The target was a bacterial GatB/YqeY domain-containing protein: MSLTTRIEQDYIAAYKAKDALRLGVLRLLKTAAKNLQVELMRPVTDEELATVVQKQAKQRQDSIEQFTAANRPDLAEKEAAELSILKDYLPEPLSEEELAAAIDAAIAALGVTNMSGMGKVIQSVMGDYKGRVDGKAVSAAVKARLS

The starting design was a 74-residue minibinder: SEKEQKNKVIAIELRTTKEKYQYLPGFAELEVLIETGLKMLELGEDAEEMLKEVKETADRLSKEYDKRKKKRNQ

Computed backbone of the complex, before any changes:
């Protein structure tokens, strides 16, 4: 089942269940996906749609930080609830063990032995695990293994 | 101050709403209200009533969207 179809089915289910929070999140995903489809003049791929989800999740993360800094944890909590819903549509991130194994495999495959090859390792891992890894976490873990 | 903190929170709510709703059908109406509220805050004016109007408009547009999609699915 495509990500698009899953989001549509979940939107209808949320409407029937009167789940206002989930309905609102999925409505905004559907409208962003439609905008992207119109721009591309073709159906969006699951990868492209996952990128849309990632962007909206980042928007919620940024809002959580802003409301928290403004001493409004009540507003931050609402944003966190929306973020939790968005995470249902993201691929599961690599565990620390999985990330370490991926970095070791990339180092071995590329023949990298020192910090001069750090960029190649990072690029390889980011490409192979698109949407499942955080760039800052990958960079830090690669640096730790090559230094 | 409490007024500066309140205005900071209102500004965050207006910007957050803009980012979330930018692709919703009818957003142009909502965008006018949001930008007016942000301008009022830049001028040091209270934007609480504008924020309320923004939230009400966003809710109305959302309900209109749902009605159109429900009707087509029936």
């Amino acid at each position: 089942m495509s990500l698009t179809t899953r989001i549509e089915q979940d939107y209808i289910a949320a409407y029937k269940a009167k789940d206002a929070l989930r309905l609102g999140v999925l409505r905004l995903l559907k409208t962003a996906a439609k905008n992207l489809q119109v721009e591309l003049m073709r159906p969006v791929t699951d990868e492209e749609l996952a990128t849309v989800v990632q962007k909206q999740a980042k928007q919620r993360q940024d809002s959580i930080e802003q409301f928290t800094a403004a001493n409004r944890p009540d507003l931050a909590e609402k944003e966190a609830a929306e973020l939790s819903i968005l995470k249902d549509y993201l691929p599961e991130p690599l565990s620390e063990e999985e990330l370490a194994a991926a970095i070791d495999a990339a180092i071995a495959a590329l023949g990298v032995t020192n910090m001069s090859g750090m960029g190649k390792v990072i690029q390889s891992v980011m490409g192979d695990y698109k949407g499942r890894v955080d760039g800052k976490a990958v960079s830090a873990a690669v640096k730790a293994r090559l230094s | 101050s409490e007024k500066e903190q309140k205005n900071k929170v209102i500004a965050i709510e207006l910007r957050t709403t803009k980012e979330k709703y930018q692709y919703l059908p009818g957003f142009a109406e909502l965008e006018v209200l949001i930008e007016t509220g942000l301008k009022m805050l830049e001028l040091g004016e209270d934007a609480e009533e504008m924020l309320k109007e923004v939230k009400e408009t966003a809710d109305r547009l959302s309900k209109e969207y749902d009605k159109r999609k429900k009707k087509r699915n029936q």

The site lay mostly on target helices. The binder's first helix ran past the target's Phe67 and Leu75 to a charged cluster of Arg60, Lys78, Glu79 and Glu82. The following loop rested near target Thr31, and the third helix faced target Tyr11, Tyr15, Arg27 and Lys30. All structures and effects on binding described here are computed estimates, not measurements.

## Trial 1: p.Tyr23Glu

Tyr23, in the binder's loop, lay against the target's Thr31, Ala32 and Asn35. With p.Tyr23Glu, the binder was predicted to bind far less tightly, and the starting design remained the current lead. The variant could not be placed reliably. A small, charged glutamate was probably a poor substitute for a ring covering this uncharged patch.

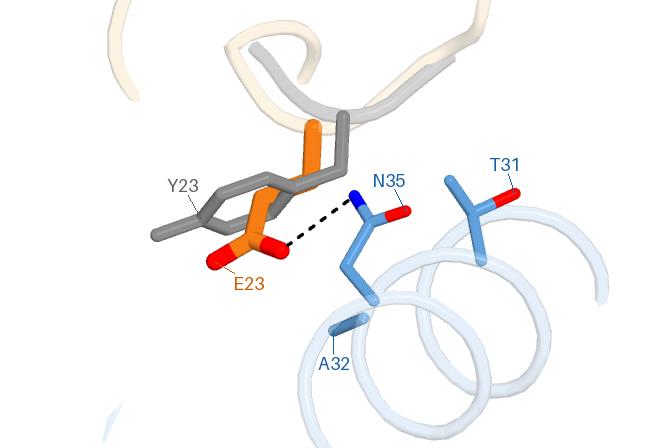
The p.Tyr23Glu mutation, with the old side chain in gray, the new one in orange, and target Thr31, Ala32 and Asn35 in blue. The close-ups each come from a single predicted structure, whose polar contacts are dashed; the text counts only contacts that most of the models share.

## Trial 2: p.Glu19Arg + p.Leu24Arg

The binder's Glu19, in the first helix, grazed target Gln59, while its loop residue Leu24 leaned on target Arg27. Should both become arginine, the prediction ran, recognition would deteriorate sharply, so the pair was dropped. No dependable pose emerged. A positive charge beside target Arg27 may have been repelled, but neither mutation was tested alone.

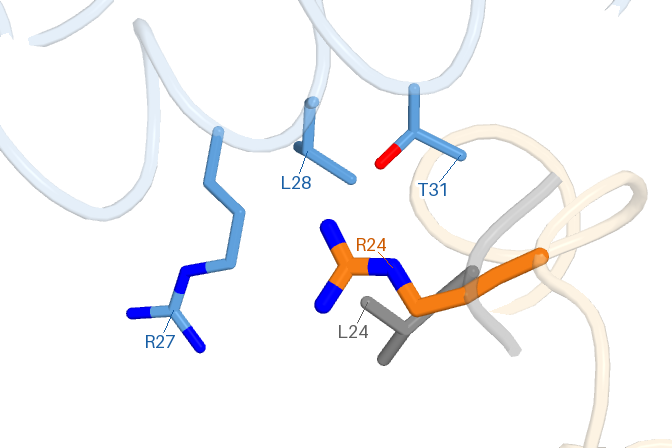
The p.Leu24Arg mutation beside target Arg27, Leu28 and Thr31.

## Trial 3: p.Lys20Arg

Lys20, in the binder's first helix, formed salt bridges with target Glu79 and Glu82, close to the target's positive Arg60 and Lys78. The p.Lys20Arg mutation yielded a binder expected to grip far less firmly than the current lead, and was discarded. Its placement was uncertain. The charge was conserved, so arginine's larger, flat head group may have fitted this crowded cluster poorly.

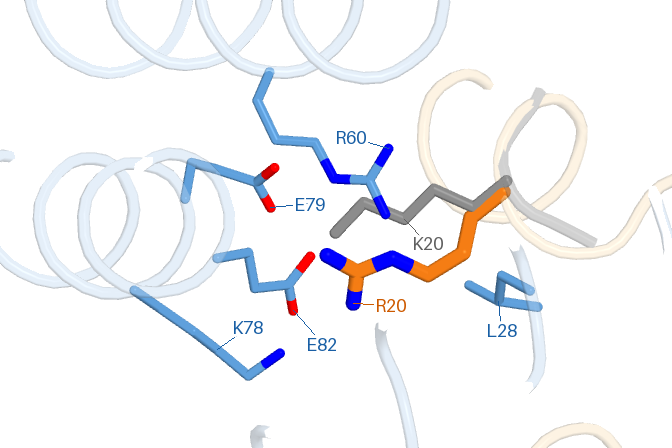
The p.Lys20Arg variant laid onto the earlier pose, with target Arg60, Lys78, Glu79 and Glu82.

## Trial 4: p.Ile12Leu + p.Tyr23Phe

The binder's Ile12, in the first helix, touched target Gln66 and Phe67, and its Tyr23 covered target Thr31, Ala32 and Asn35. Predicted binding after both mutations: greatly reduced, tentatively. The pair was not kept. Both changes looked conservative, one shifting a branch and the other removing a hydroxyl, yet no trustworthy complex resulted. This trial alone could not separate their effects.

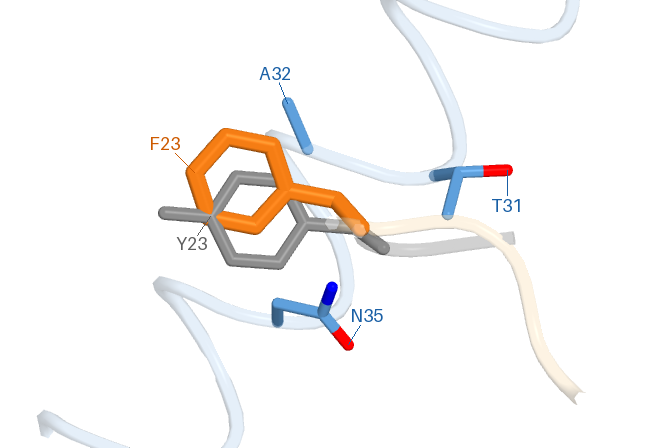
The p.Tyr23Phe mutation against target Thr31, Ala32 and Asn35.

## Trial 5: p.Lys70Met

Lys70, in the binder's third helix, rested on target Tyr15. With p.Lys70Met, the modelled binder appeared to bind far more tightly, and it became the current lead. Methionine kept that contact and also reached the target's Tyr11 and Ile12. A flexible, uncharged side chain probably suited this largely nonpolar patch because it could settle there without drawing a charge out of water.

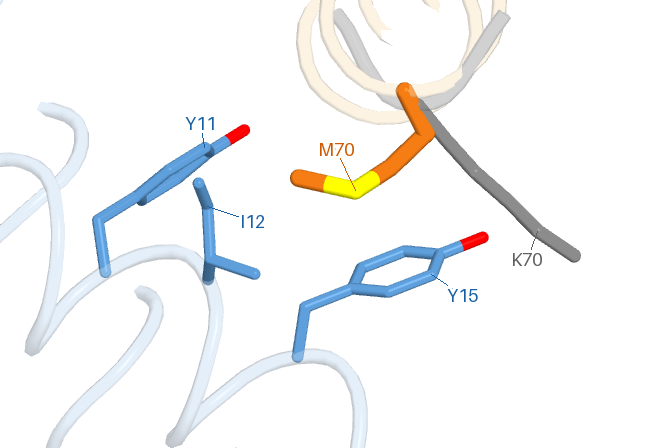
The p.Lys70Met mutation with target Tyr11, Ile12 and Tyr15.

## Trial 6: p.Thr16Leu + p.Gln22Leu

In the binder's first helix, Thr16 hydrogen-bonded to target Ser63 and Gln22 brushed target Gln59. Recognition was predicted to deteriorate should both become leucine, so the current lead stood. Leu16 touched target Ser63 and Phe67 without the hydrogen bond, Leu22 found no lasting partner, and binder Tyr65 lost contact with target Tyr11. These losses may have outweighed the new packing, though each mutation's share was unknown.

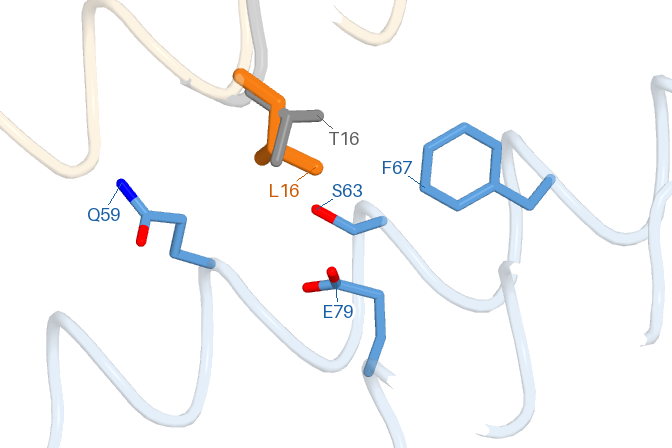
The p.Thr16Leu mutation among target Gln59, Ser63, Phe67 and Glu79.

## Trial 7: p.Ile12Tyr

The binder's Ile12 sat against target Gln66 and Phe67. The p.Ile12Tyr mutation yielded a binder computed to grip far less firmly than the current lead, and was rejected. The tyrosine made no consistent target contact, and the binder adopted a different pose. The ring was plausibly too large for the space that isoleucine had filled.

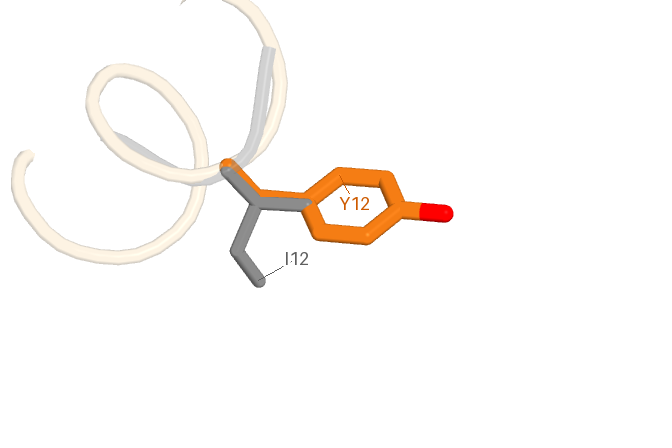
The p.Ile12Tyr mutation, with the old binder laid onto the new pose and no target residue near enough to draw.

## Trial 8: p.Gln22Phe

The binder's Gln22 made only glancing contact with target Gln59. Predicted binding after p.Gln22Phe: about unchanged, tentatively, and the current lead was retained. Phenylalanine had no stable contact with the target. Added hydrophobic surface presumably offered little where there was nothing for it to cover.

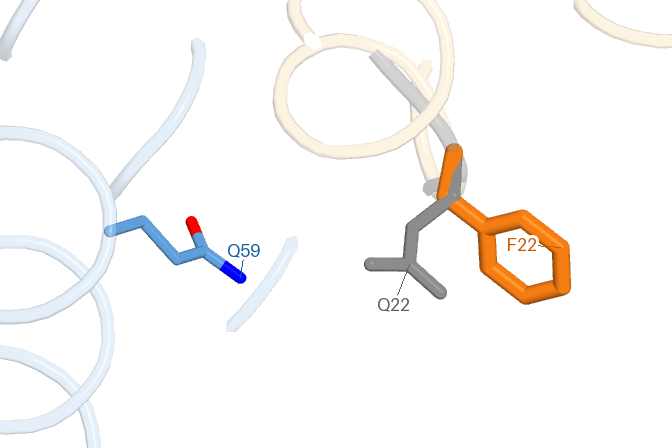
The p.Gln22Phe mutation near target Gln59.

## Trial 9: p.Val9Ile

Val9, early in the binder's first helix, met Arg72 in a target loop. With p.Val9Ile, the binder was predicted to bind less tightly, so valine stayed. Isoleucine still met target Arg72, but binder Glu13 lost its contact with target Leu75. The extra carbon may have nudged the neighbouring helical turn away from the target.

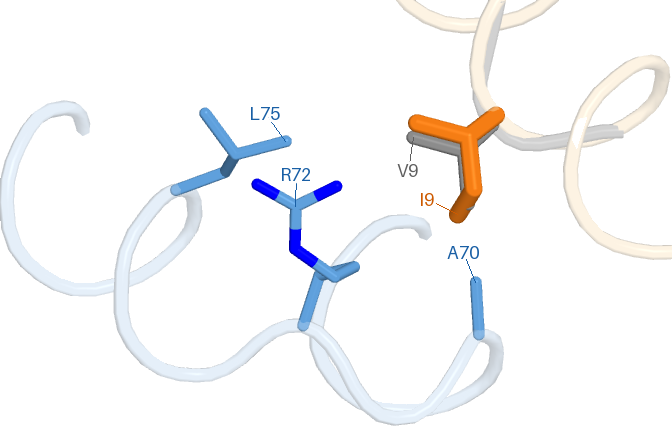
The p.Val9Ile mutation with target Ala70, Arg72 and Leu75.

## Trial 10: p.Lys69Glu

Lys69, in the binder's third helix, only skimmed target Tyr11. Should p.Lys69Glu be made, the prediction ran, recognition would improve, and this variant became the current lead. Glu69 lay against target Tyr11 and Lys30, forming a salt bridge with the latter, while binder Asn73 gained a hydrogen bond to target Glu8.

These gains apparently outweighed two new like-charge pairings: binder Glu69 near target Glu8, and binder Arg72 near target Lys30.

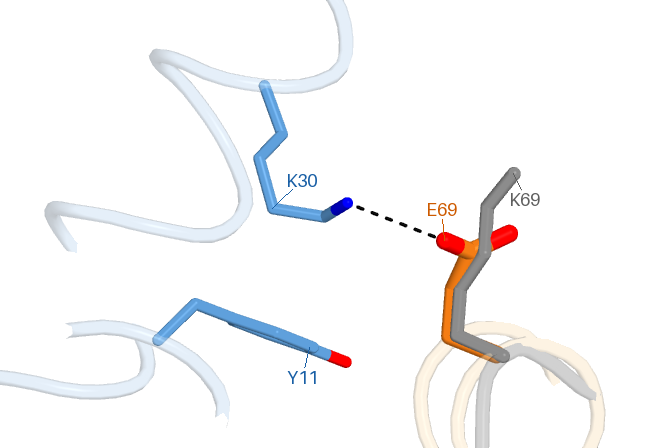
The p.Lys69Glu mutation beside target Tyr11 and Lys30.

## Trial 11: p.Ile12Tyr + p.Asp66Leu

The binder's Ile12 touched target Gln66 and Phe67. Its Asp66, in the third helix, hydrogen-bonded to target Tyr11, formed a salt bridge with target Arg27, and touched target Tyr15 and Leu23. The two mutations yielded a binder expected to grip far less firmly than the current lead, and both were dropped.

No reliable arrangement was found. Leucine could not supply aspartate's polar bonds, but p.Ile12Tyr had already been very costly alone, so the effect of p.Asp66Leu remained unclear.

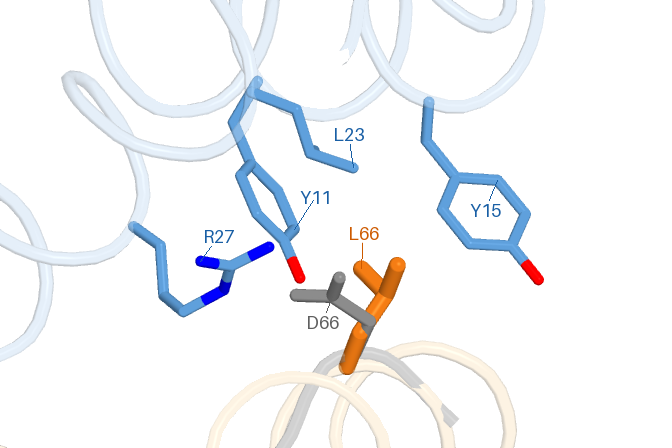
The p.Asp66Leu mutation, with the variant laid onto the earlier pose beside target Tyr11, Tyr15, Leu23 and Arg27.

## Trial 12: p.Ile12Leu + p.Leu43Lys

The binder's Ile12 lay on target Gln66 and Phe67, whereas its Leu43, in the second helix, had no regular target partner. Predicted binding after both mutations: improved, tentatively, and both entered the current lead. Leu12 kept the same partners and Lys43 stayed out of the interface. Binder Thr16 lost its hydrogen bond to target Ser63, and binder Met70 its contact with target Ile12.

The contacts did not explain the gain, and neither mutation could be credited alone. Leucine's acceptability here did cast suspicion on p.Tyr23Phe in trial 4, although the background differed.

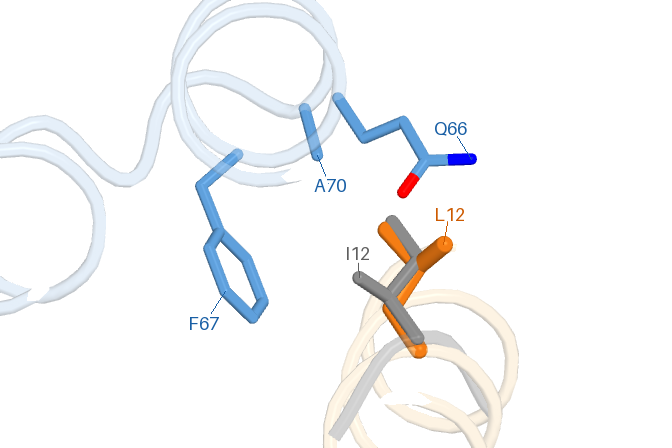
The p.Ile12Leu mutation with target Gln66, Phe67 and Ala70.

## Trial 13: p.Asp66Ile

The binder's Asp66 made polar bonds to target Tyr11 and Arg27, alongside target Tyr15 and Leu23. With p.Asp66Ile, the modelled binder appeared to bind far less tightly, and aspartate was retained. Isoleucine touched target Tyr15, Leu23 and Arg27 but made neither bond. Binder Met70 gained contact with target Tyr11, while binder Tyr65 and Glu69 lost some packing. Nonpolar contact probably could not replace the hydrogen bond and salt bridge.

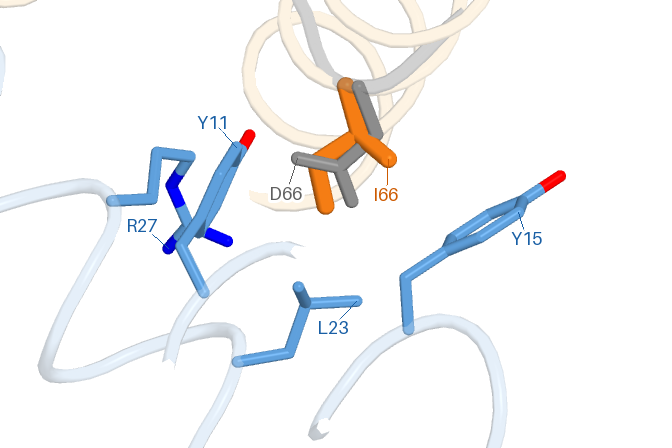
The p.Asp66Ile mutation among target Tyr11, Tyr15, Leu23 and Arg27.

## Trial 14: p.Asp66Tyr

The binder's Asp66, linking target Tyr11 and Arg27, was next exchanged for tyrosine. Recognition was predicted to deteriorate severely, leaving the current lead in place. The ring lay against target Tyr11, Arg27 and Lys30 without aspartate's polar bonds, and binder Leu24 and Ser62 both lost their hold on target Arg27. Together with the isoleucine result, this suggested a need for a compact, negatively charged group.

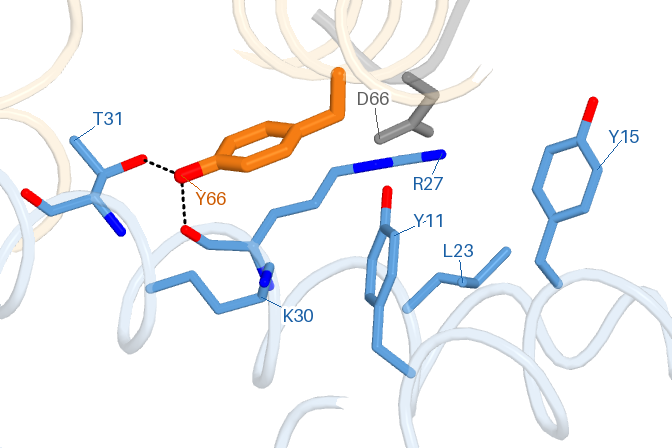
The p.Asp66Tyr mutation with target Tyr11, Tyr15, Arg27 and Lys30.

## Trial 15: p.Glu69Asp

The binder's Glu69 touched target Tyr11 and paired with target Lys30. The p.Glu69Asp mutation yielded a binder computed to grip about as firmly as the current lead, and was not adopted. Aspartate lost the packing against target Lys30 but preserved the salt bridge, and binder Met70 regained target Ile12. Charge seemed to matter more than length here.

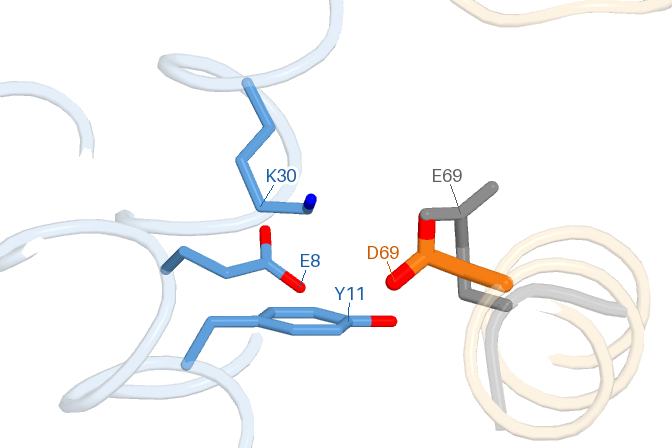
The p.Glu69Asp mutation near target Glu8, Tyr11 and Lys30.

## Trial 16: p.Tyr21Trp

Tyr21, late in the binder's first helix, leaned on target Leu28. Predicted binding after p.Tyr21Trp: essentially unchanged, tentatively, so tyrosine stayed. Tryptophan met the same leucine, while binder Asp66 lost contact with target Leu23. Either ring was probably large enough to cover this small hydrophobic spot.

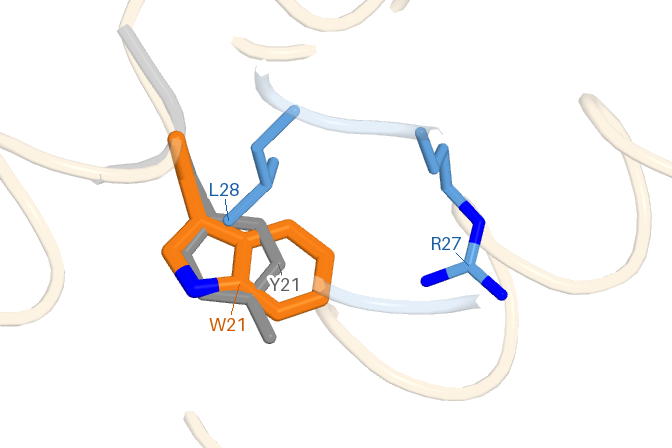
The p.Tyr21Trp mutation beside target Arg27 and Leu28.

## Trial 17: p.Glu13Leu

Glu13, in the binder's first helix, lay across target Phe67 and Leu75. With p.Glu13Leu, the binder was predicted to bind about as tightly, and the current lead stood. Leucine kept both contacts, and binder Met70 regained target Ile12. Glutamate had probably been contributing through its carbon stem, a role that leucine could also fill.

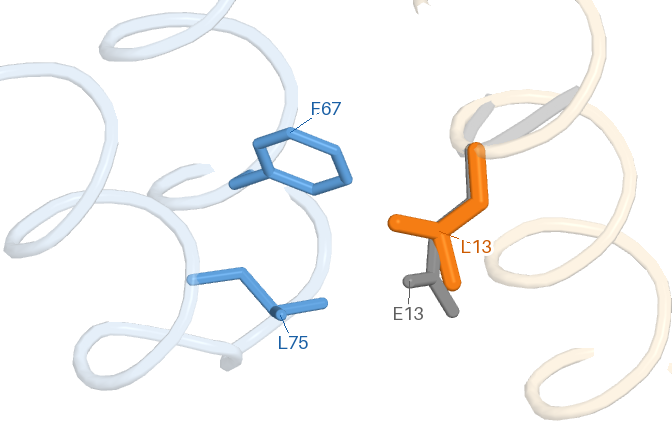
The p.Glu13Leu mutation against target Phe67 and Leu75.

## The final design and the target's preferences

The best design carried p.Ile12Leu + p.Leu43Lys + p.Lys69Glu + p.Lys70Met. It was predicted to bind far better than the starting design, with a confidently modelled interface.

Its sequence was: SEKEQKNKVIALELRTTKEKYQYLPGFAELEVLIETGLKMLEKGEDAEEMLKEVKETADRLSKEYDKREMKRNQ

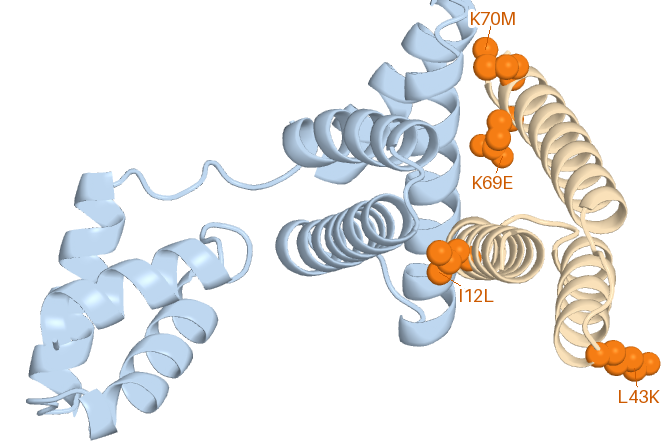
The final complex, with the target in pale blue, the binder in pale orange, and side chains that differ from the start as orange spheres.

On the binder's third helix, the predictions favored methionine over lysine at position 70, against target Tyr15, and either acidic residue at 69, paired with target Lys30. They strongly favored aspartate at 66, bonded to target Tyr11 and Arg27. Binder Ser62 and Tyr65 also met that arginine but were never varied.

On the first helix and loop, they favored lysine at 20 for target Glu79 and Glu82, valine at 9, a medium-sized aliphatic residue at 12, and tyrosine at 23. Positions 13, 21 and 22 tolerated the single replacements tried, without benefit.

The predictions argued against a bulky ring at binder position 12, isoleucine at 9, arginine at 20, glutamate at 23, and larger uncharged residues at 66. Arginines at 19 and 24 and leucines at 16 and 22 were also disfavored, though tested only as pairs. Overall, hydrophobic side chains seemed to help where they reached more nonpolar target surface, and to hurt where they displaced well-matched polar bonds.